Side-chain swaps in a minibinder against a bacterial DUF4375 protein

The target was a bacterial DUF4375 domain-containing protein, possibly a single domain of it, with this sequence: MNKLDAQSVIEELEAEINNGGLDQYFTNSAGDRAHQAVRALRAVRAEHTATIIERAIAKFPNALVPGERDLRLDILEDLSPHGDLFAAEDAAFLEYRDDLAGLVAAYLERT

Its binding site was an acidic, mostly helical patch with an adjoining loop. The starting binder was a helical miniprotein of 69 residues: SRIEAFAREYLPDPEQARAFLAVVREEVRAHPGDSKDQLKERVAARAPGVARAIGSKVIRKFVRLAMEE

Backbone model:
């Protein structure tokens, strides 16, 4: 994964969580790249944040988030009809225990 | 049925539930080529008070269950 893709995927994840949580993230097109987001977080050494997102992904059948949005919405309607399934992961993410902006900036300079 | 069981969970007034299910079933039958998202929007437009109360995700599930009948 190139550096600009890693930055883009992480920024999209962060924006969705701040606006409407992981429920919004998985509902919108940003969720198409959920597994890529975990890889990007690990690439920038945001290990705590990556673990949070993996915990959310583990709630999907077989720990697999479908890239196809219509199928993903069918699953979310069954798993999280009230939109609150990921409340603990949202709260953990929003603590910012990883300095995500700093880690991304450092990653972009490491060439 | 699955859709009627689901309705009891989200719409505790039986008259409201029956009226809403009728709307959902009518839209699914009338628009067989529409996507679940398109049908969800049609149903929300006809039942805005219910849409406000239960939210878009729950309406889309009603549409999905009705399509599976």
């Amino acid at each position: 994964m190139n550096k600009l893709d890693a930055q883009s995927v992480i920024e999209e994840l962060e924006a969705e969580i701040n606006n409407g949580g992981l429920d919004q993230y998985f509902t919108n097109s940003a969720g198409d790249r959920a597994h890529q987001a975990v890889r990007a977080l690990r690439a920038v050494r945001a290990e705590h944040t990556a673990t949070i997102i993996e915990r959310a992904i583990a709630k999907f059948p077989n720990a697999l988030v479908p890239g196809e949005r219509d199928l993903r919405l069918d699953i979310l309607e069954d798993l999280s009809p009230h939109g609150d399934l990921f409340a603990a992961e949202d709260a953990a993410f929003l603590e910012y225990r990883d300095d995500l902006a700093g880690l991304v900036a450092a990653y972009l300079e490491r060439t | 049925s699955r859709i009627e069981a689901f309705a009891r969970e989200y719409l505790p007034d039986p008259e409201q539930a029956r009226a809403f299910l009728a709307v959902v079933r009518e839209e699914v039958r009338a628009h067989p080529g529409d996507s679940k998202d398109q049908l969800k929007e049609r149903v929300a437009a006809r039942a805005p008070g219910v849409a406000r109360a239960i939210g878009s995700k729950v309406i889309r599930k009603f549409v999905r269950l009705a399509m599976e009948e």

On the target, helices supplied the acids D23, D70, D74, E77 and D78, along with T27, R69, L73 and L76, while the loop ran from S80 to G83. The binder met this surface with Y10 on helix 1, K36 and D37 on helix 3, and K57, R60, K61 and R64 on helix 5.

Every structure and binding outcome here was predicted from a modeled interface, and none was measured. Each design was built on and compared with the best one so far, called the template, and all swaps refer to binder residues.

Design 1. Y10F/K57R was predicted to impair binding severely. In the template, Y10 hydrogen-bonded to and rested against target H82, while K57 formed a salt bridge with target D23. The swaps removed a hydroxyl and enlarged a cation, both mild changes, yet no reliable complex emerged, leaving no new contacts to explain the loss.

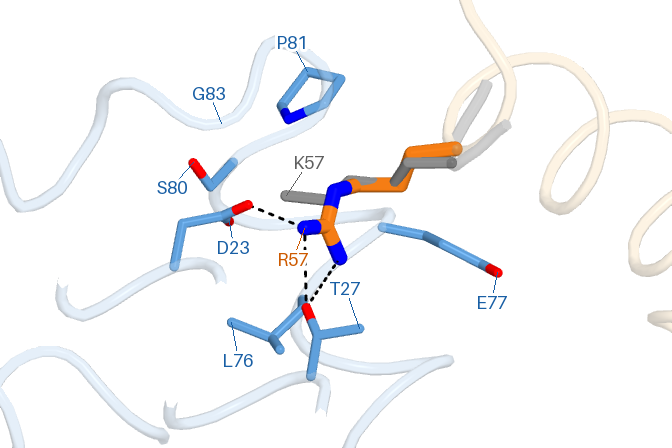
K57R near target D23, E77 and P81, with the old side chain gray, the new one orange and target residues blue. Only one of the repeated predictions is pictured each time, with dashes for its possible hydrogen bonds; the description keeps to bonds found in a majority of the models.

Design 2. P14E/A30E left predicted affinity about the same, and the template was retained. Neither helix 2 position made lasting contact with the target before or after, which may be why the acidic site tolerated the added negative charge.

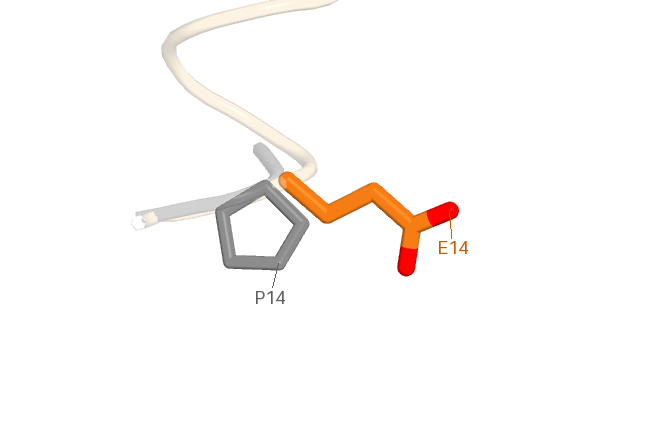
P14E, with no target residue close enough to be drawn.

Design 3. K57R/M67K came out ahead in the prediction and became the template. R57 preserved the lysine's bridge to target D23, its hydrogen bond to the S80 backbone and its packing against E77 and P81. It also hydrogen-bonded to target T27 and lay against L76. Arginine's broad guanidinium group plausibly helped by reaching more partners, but K67, though off the interface on helix 5, may have contributed.

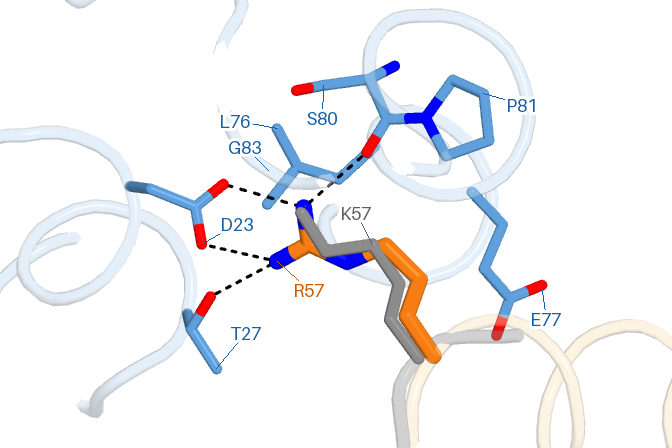
K57R among target D23, T27, L76, E77, S80 and P81.

Design 4. With Y10F/S56P/E68Q, predicted affinity rose, and all three swaps were carried forward. Y10 had only leaned on target H82 in this template, whereas F10 covered P81 too, a nonpolar ring well suited to phenylalanine. Positions 56 and 68 on helix 5 stayed out of steady contact, and binder R64 gained a hydrogen bond to the target D74 backbone. No single swap could be credited, and the contacts did not explain why F10 and R57 fared so differently in design 1.

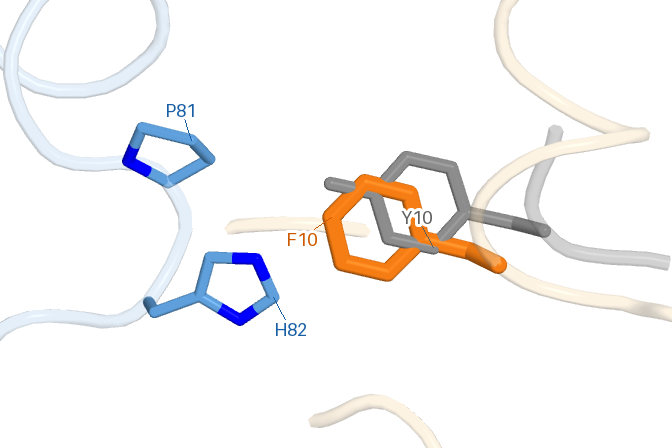
Y10F beside target P81 and H82.

Design 5. R57N/R60N came out far behind in the prediction. Template R60 had formed salt bridges with target D70, D74 and E77 and lain along L73. Short, neutral asparagines probably could not replace that network or the one around R57, and the binder could not be placed with confidence.

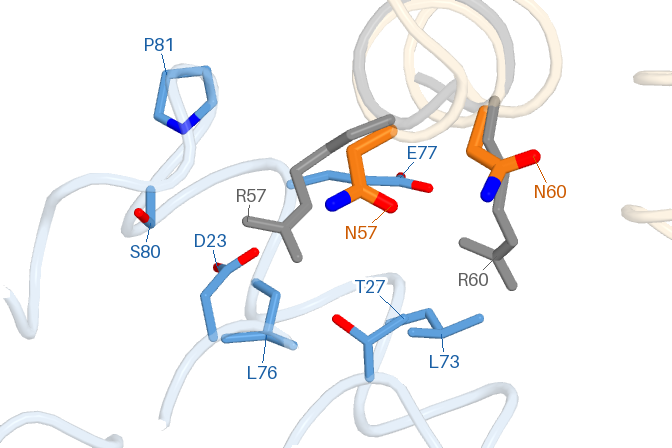
R57N/R60N laid onto the template's pose, near target D23, T27, L73 and E77.

Design 6. D37F/V58L/R60M was computed to be strongly unfavorable, with no dependable binding mode. D37 had paired with target R69, while V58 on helix 5 had only grazed target P81. Losing the charges at 37 and 60 seemed a likelier cause than enlarging residue 58, although the effects were not separated.

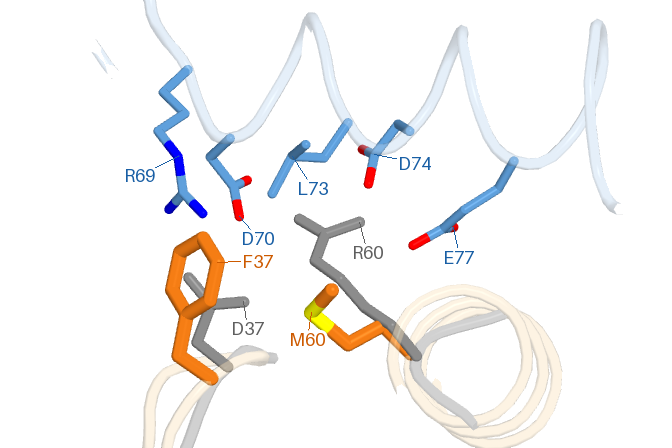
R60M and D37F overlaid on the template's pose, with target R69, D70, D74 and E77.

Design 7. Predicted affinity fell steeply with R57L/R60G, and the binder's placement became uncertain. Leucine could offer packing but none of R57's polar bonds to target D23 and T27. Glycine removed the side chain facing target D70, D74 and E77, and may also have loosened helix 5.

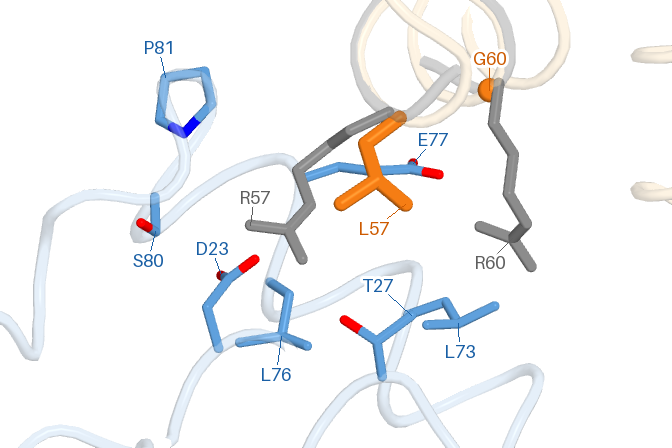
R57L/R60G set on the template's pose, beside target D23, T27, L73 and E77.

Design 8. K36E/K61Q was predicted to impair binding greatly. K36 had bridged target D70 and D74, and K61 had paired with target D78 while resting on E77. No trustworthy complex was found, presumably because glutamate at 36 faced like charges and glutamine at 61 could not form a salt bridge.

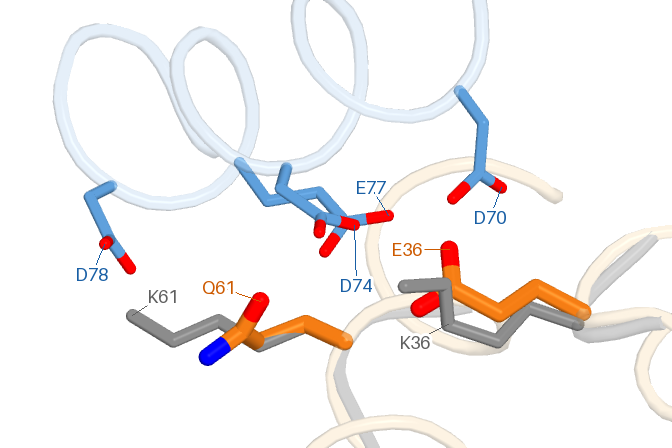
K36E/K61Q placed on the template's pose, with target D70, D74, E77 and D78.

Design 9. F10W/K36N finished far behind the template in the prediction. Tryptophan, despite its larger ring, kept target H82 but lost P81. N36 merely brushed target D74, without the lysine's bridges to D70 and D74. Either loss could have mattered.

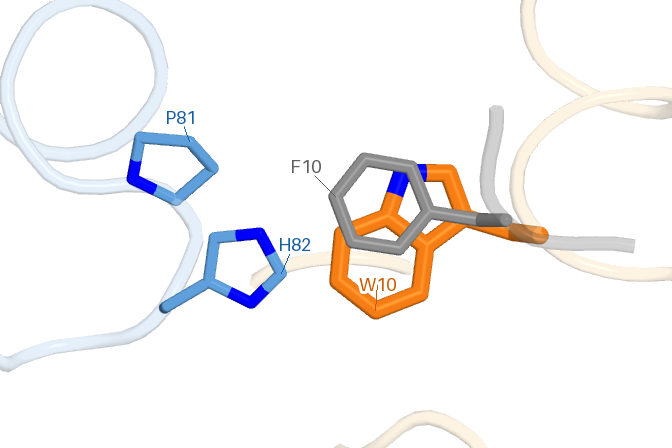
F10W next to target P81 and H82.

Design 10. F6K/P14E was predicted to improve binding and became the template. Neither position 6 on helix 1 nor position 14 on helix 2 touched the target steadily, before or after. Elsewhere, binder V58 settled against target P81, while binder R64 lost its salt bridge and backbone hydrogen bond to target D74. These contacts did not clearly account for the gain.

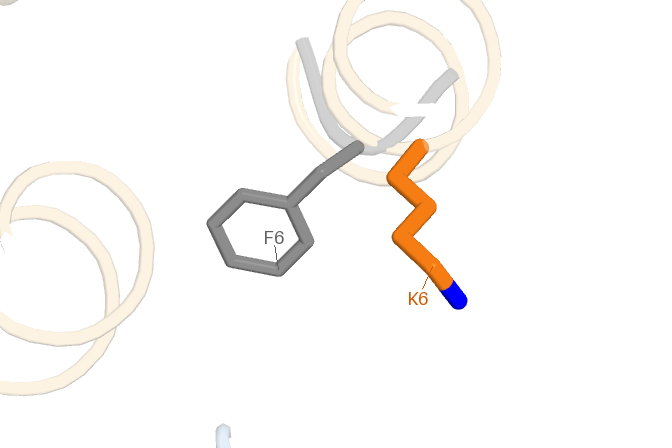
F6K, with no target residue near enough to be shown.

Design 11. K61N/R64H was computed to be highly unfavorable. Both original side chains had paired with target D78, and R64 also with E77. Asparagine and histidine are shorter, and histidine is mostly uncharged at neutral pH, which may explain why no convincing complex formed.

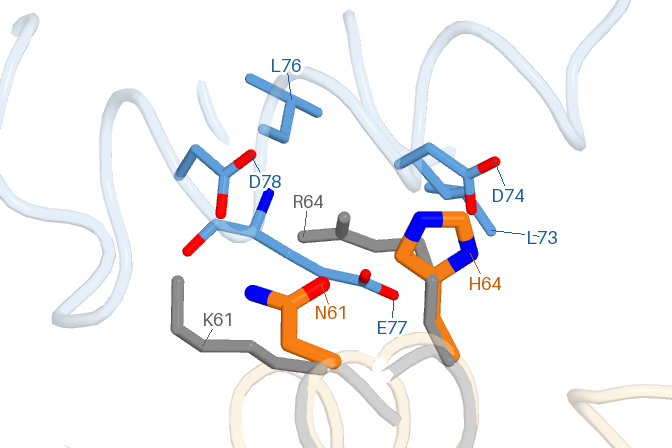
K61N/R64H laid over the template's pose, near target D74, E77 and D78.

Design 12. With R57D/R60Y/K61A, predicted affinity fell sharply, and the model found no reliable docking. The swaps stripped helix 5 of cations that had engaged the target's acids from D23 across to D78. Aspartate at 57 probably added repulsion from target D23 and E77.

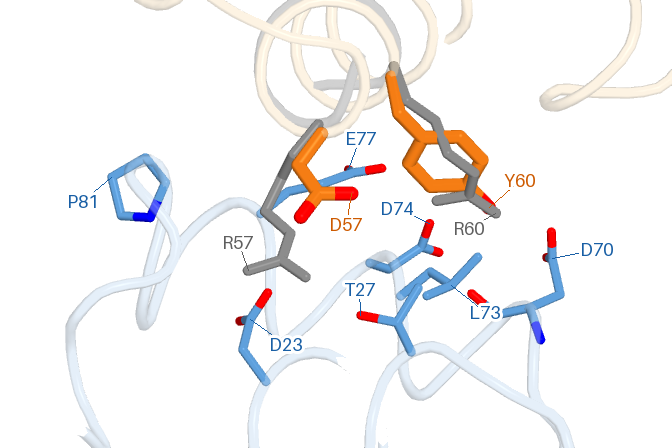
R57D and R60Y on the template's pose, with target D23, D70, D74 and E77.

Design 13. F10P/R60F came out far behind in the prediction. P10 gave up target P81 and H82, while F60 lay against target T27 and L73 instead of bridging the acids. The binder shifted, bringing its R2 against target G20 and its K36 against target R69 and L73. K36 lost its bridge to target D74, and R57 lost its contacts with target T27 and E77. The new packing apparently could not repay these losses.

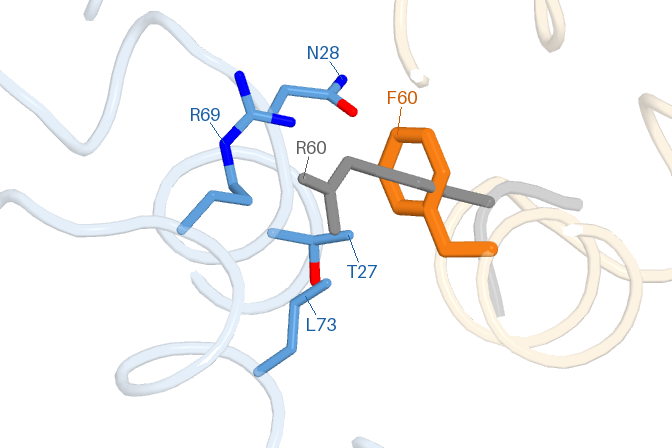
R60F with the template binder laid onto the new pose, near target T27, N28, R69 and L73.

Design 14. D37N/R57V was predicted to impair binding heavily and yielded no credible complex. Asparagine kept the shape of D37 but not the charge that had paired with target R69. Valine, short and nonpolar, was unlikely to span target D23, T27 and the S80 backbone as R57 had.

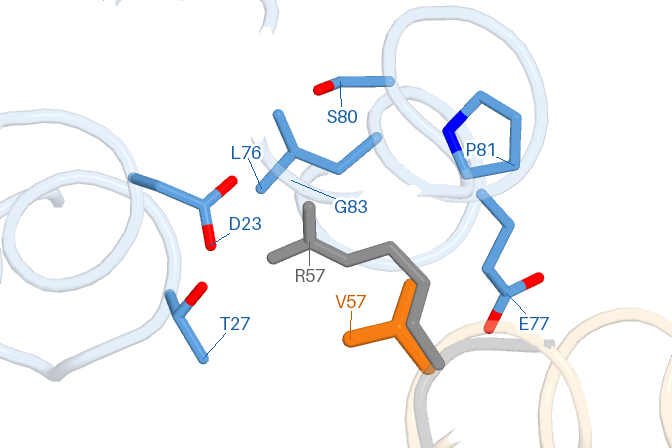
R57V superposed on the template's pose, among target D23, T27, E77, S80 and P81.

Design 15. K36N/R60M brought a large fall in predicted affinity, with the binder's position unresolved. K36 and R60 had converged on target D70 and D74 from different helices. Methionine has much of arginine's length, but neither replacement is charged, so those acids were probably left without partners.

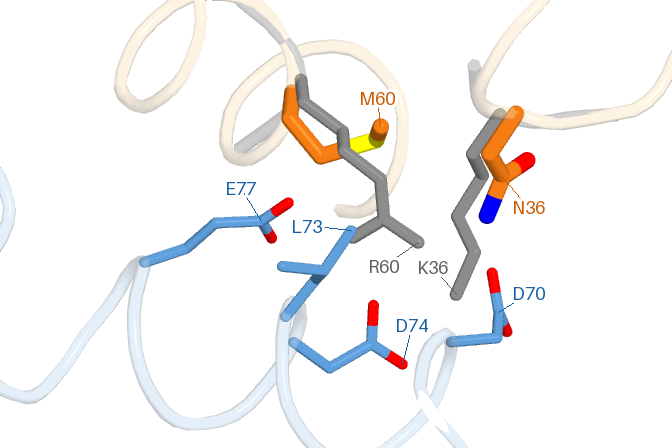
K36N/R60M mapped onto the template's pose, with target D70, L73, D74 and E77.

Design 16. F10Y/R60N was computed to be very unfavorable and gave no dependable arrangement. F10 had covered target P81 and H82, but earlier templates had accommodated tyrosine there. The loss of R60's bridges to target D70, D74 and E77 was therefore the likelier main cause.

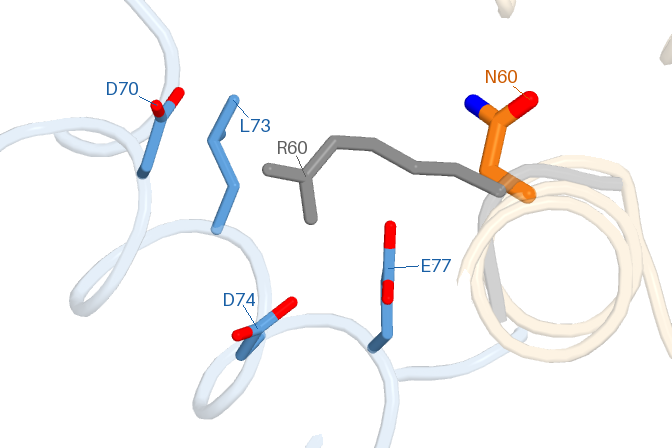
R60N near target D70, L73, D74 and E77.

The best overall was design 10, which carried F6K/Y10F/P14E/S56P/K57R/M67K/E68Q. It had a confidently modeled interface and came out far ahead of the start in the prediction. Its sequence was: SRIEAKAREFLPDEEQARAFLAVVREEVRAHPGDSKDQLKERVAARAPGVARAIGPRVIRKFVRLAKQE

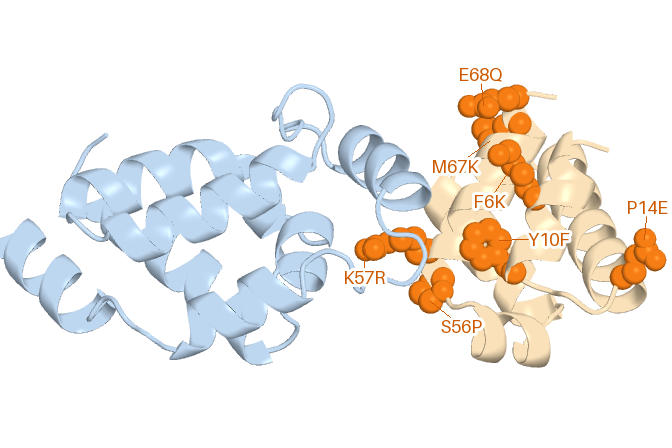
The whole final complex, with the target pale blue, the binder pale orange and side chains that differ from the start as orange spheres.

For this target, the predictions favored long, positively charged side chains along the acidic patch: binder K36 facing D70 and D74, R60 facing D70, D74 and E77, and K61 and R64 facing E77 and D78. The best designs had arginine at 57, reaching target D23, T27 and the loop, and kept D37 opposite target R69. Phenylalanine at 10 covered target P81 and H82, with V58 adding nonpolar contact at P81.

The predictions disfavored neutral, hydrophobic or acidic replacements for the interface cations. That pattern was best supported at position 60, where every design lacking arginine fell far behind. Designs that removed the charge at 37, or put tryptophan or proline at 10, also fared poorly, though each lost a cation as well. Because swaps always came in groups, the firmest lesson of the predictions was to preserve the charged network as a whole and refine the binder around it.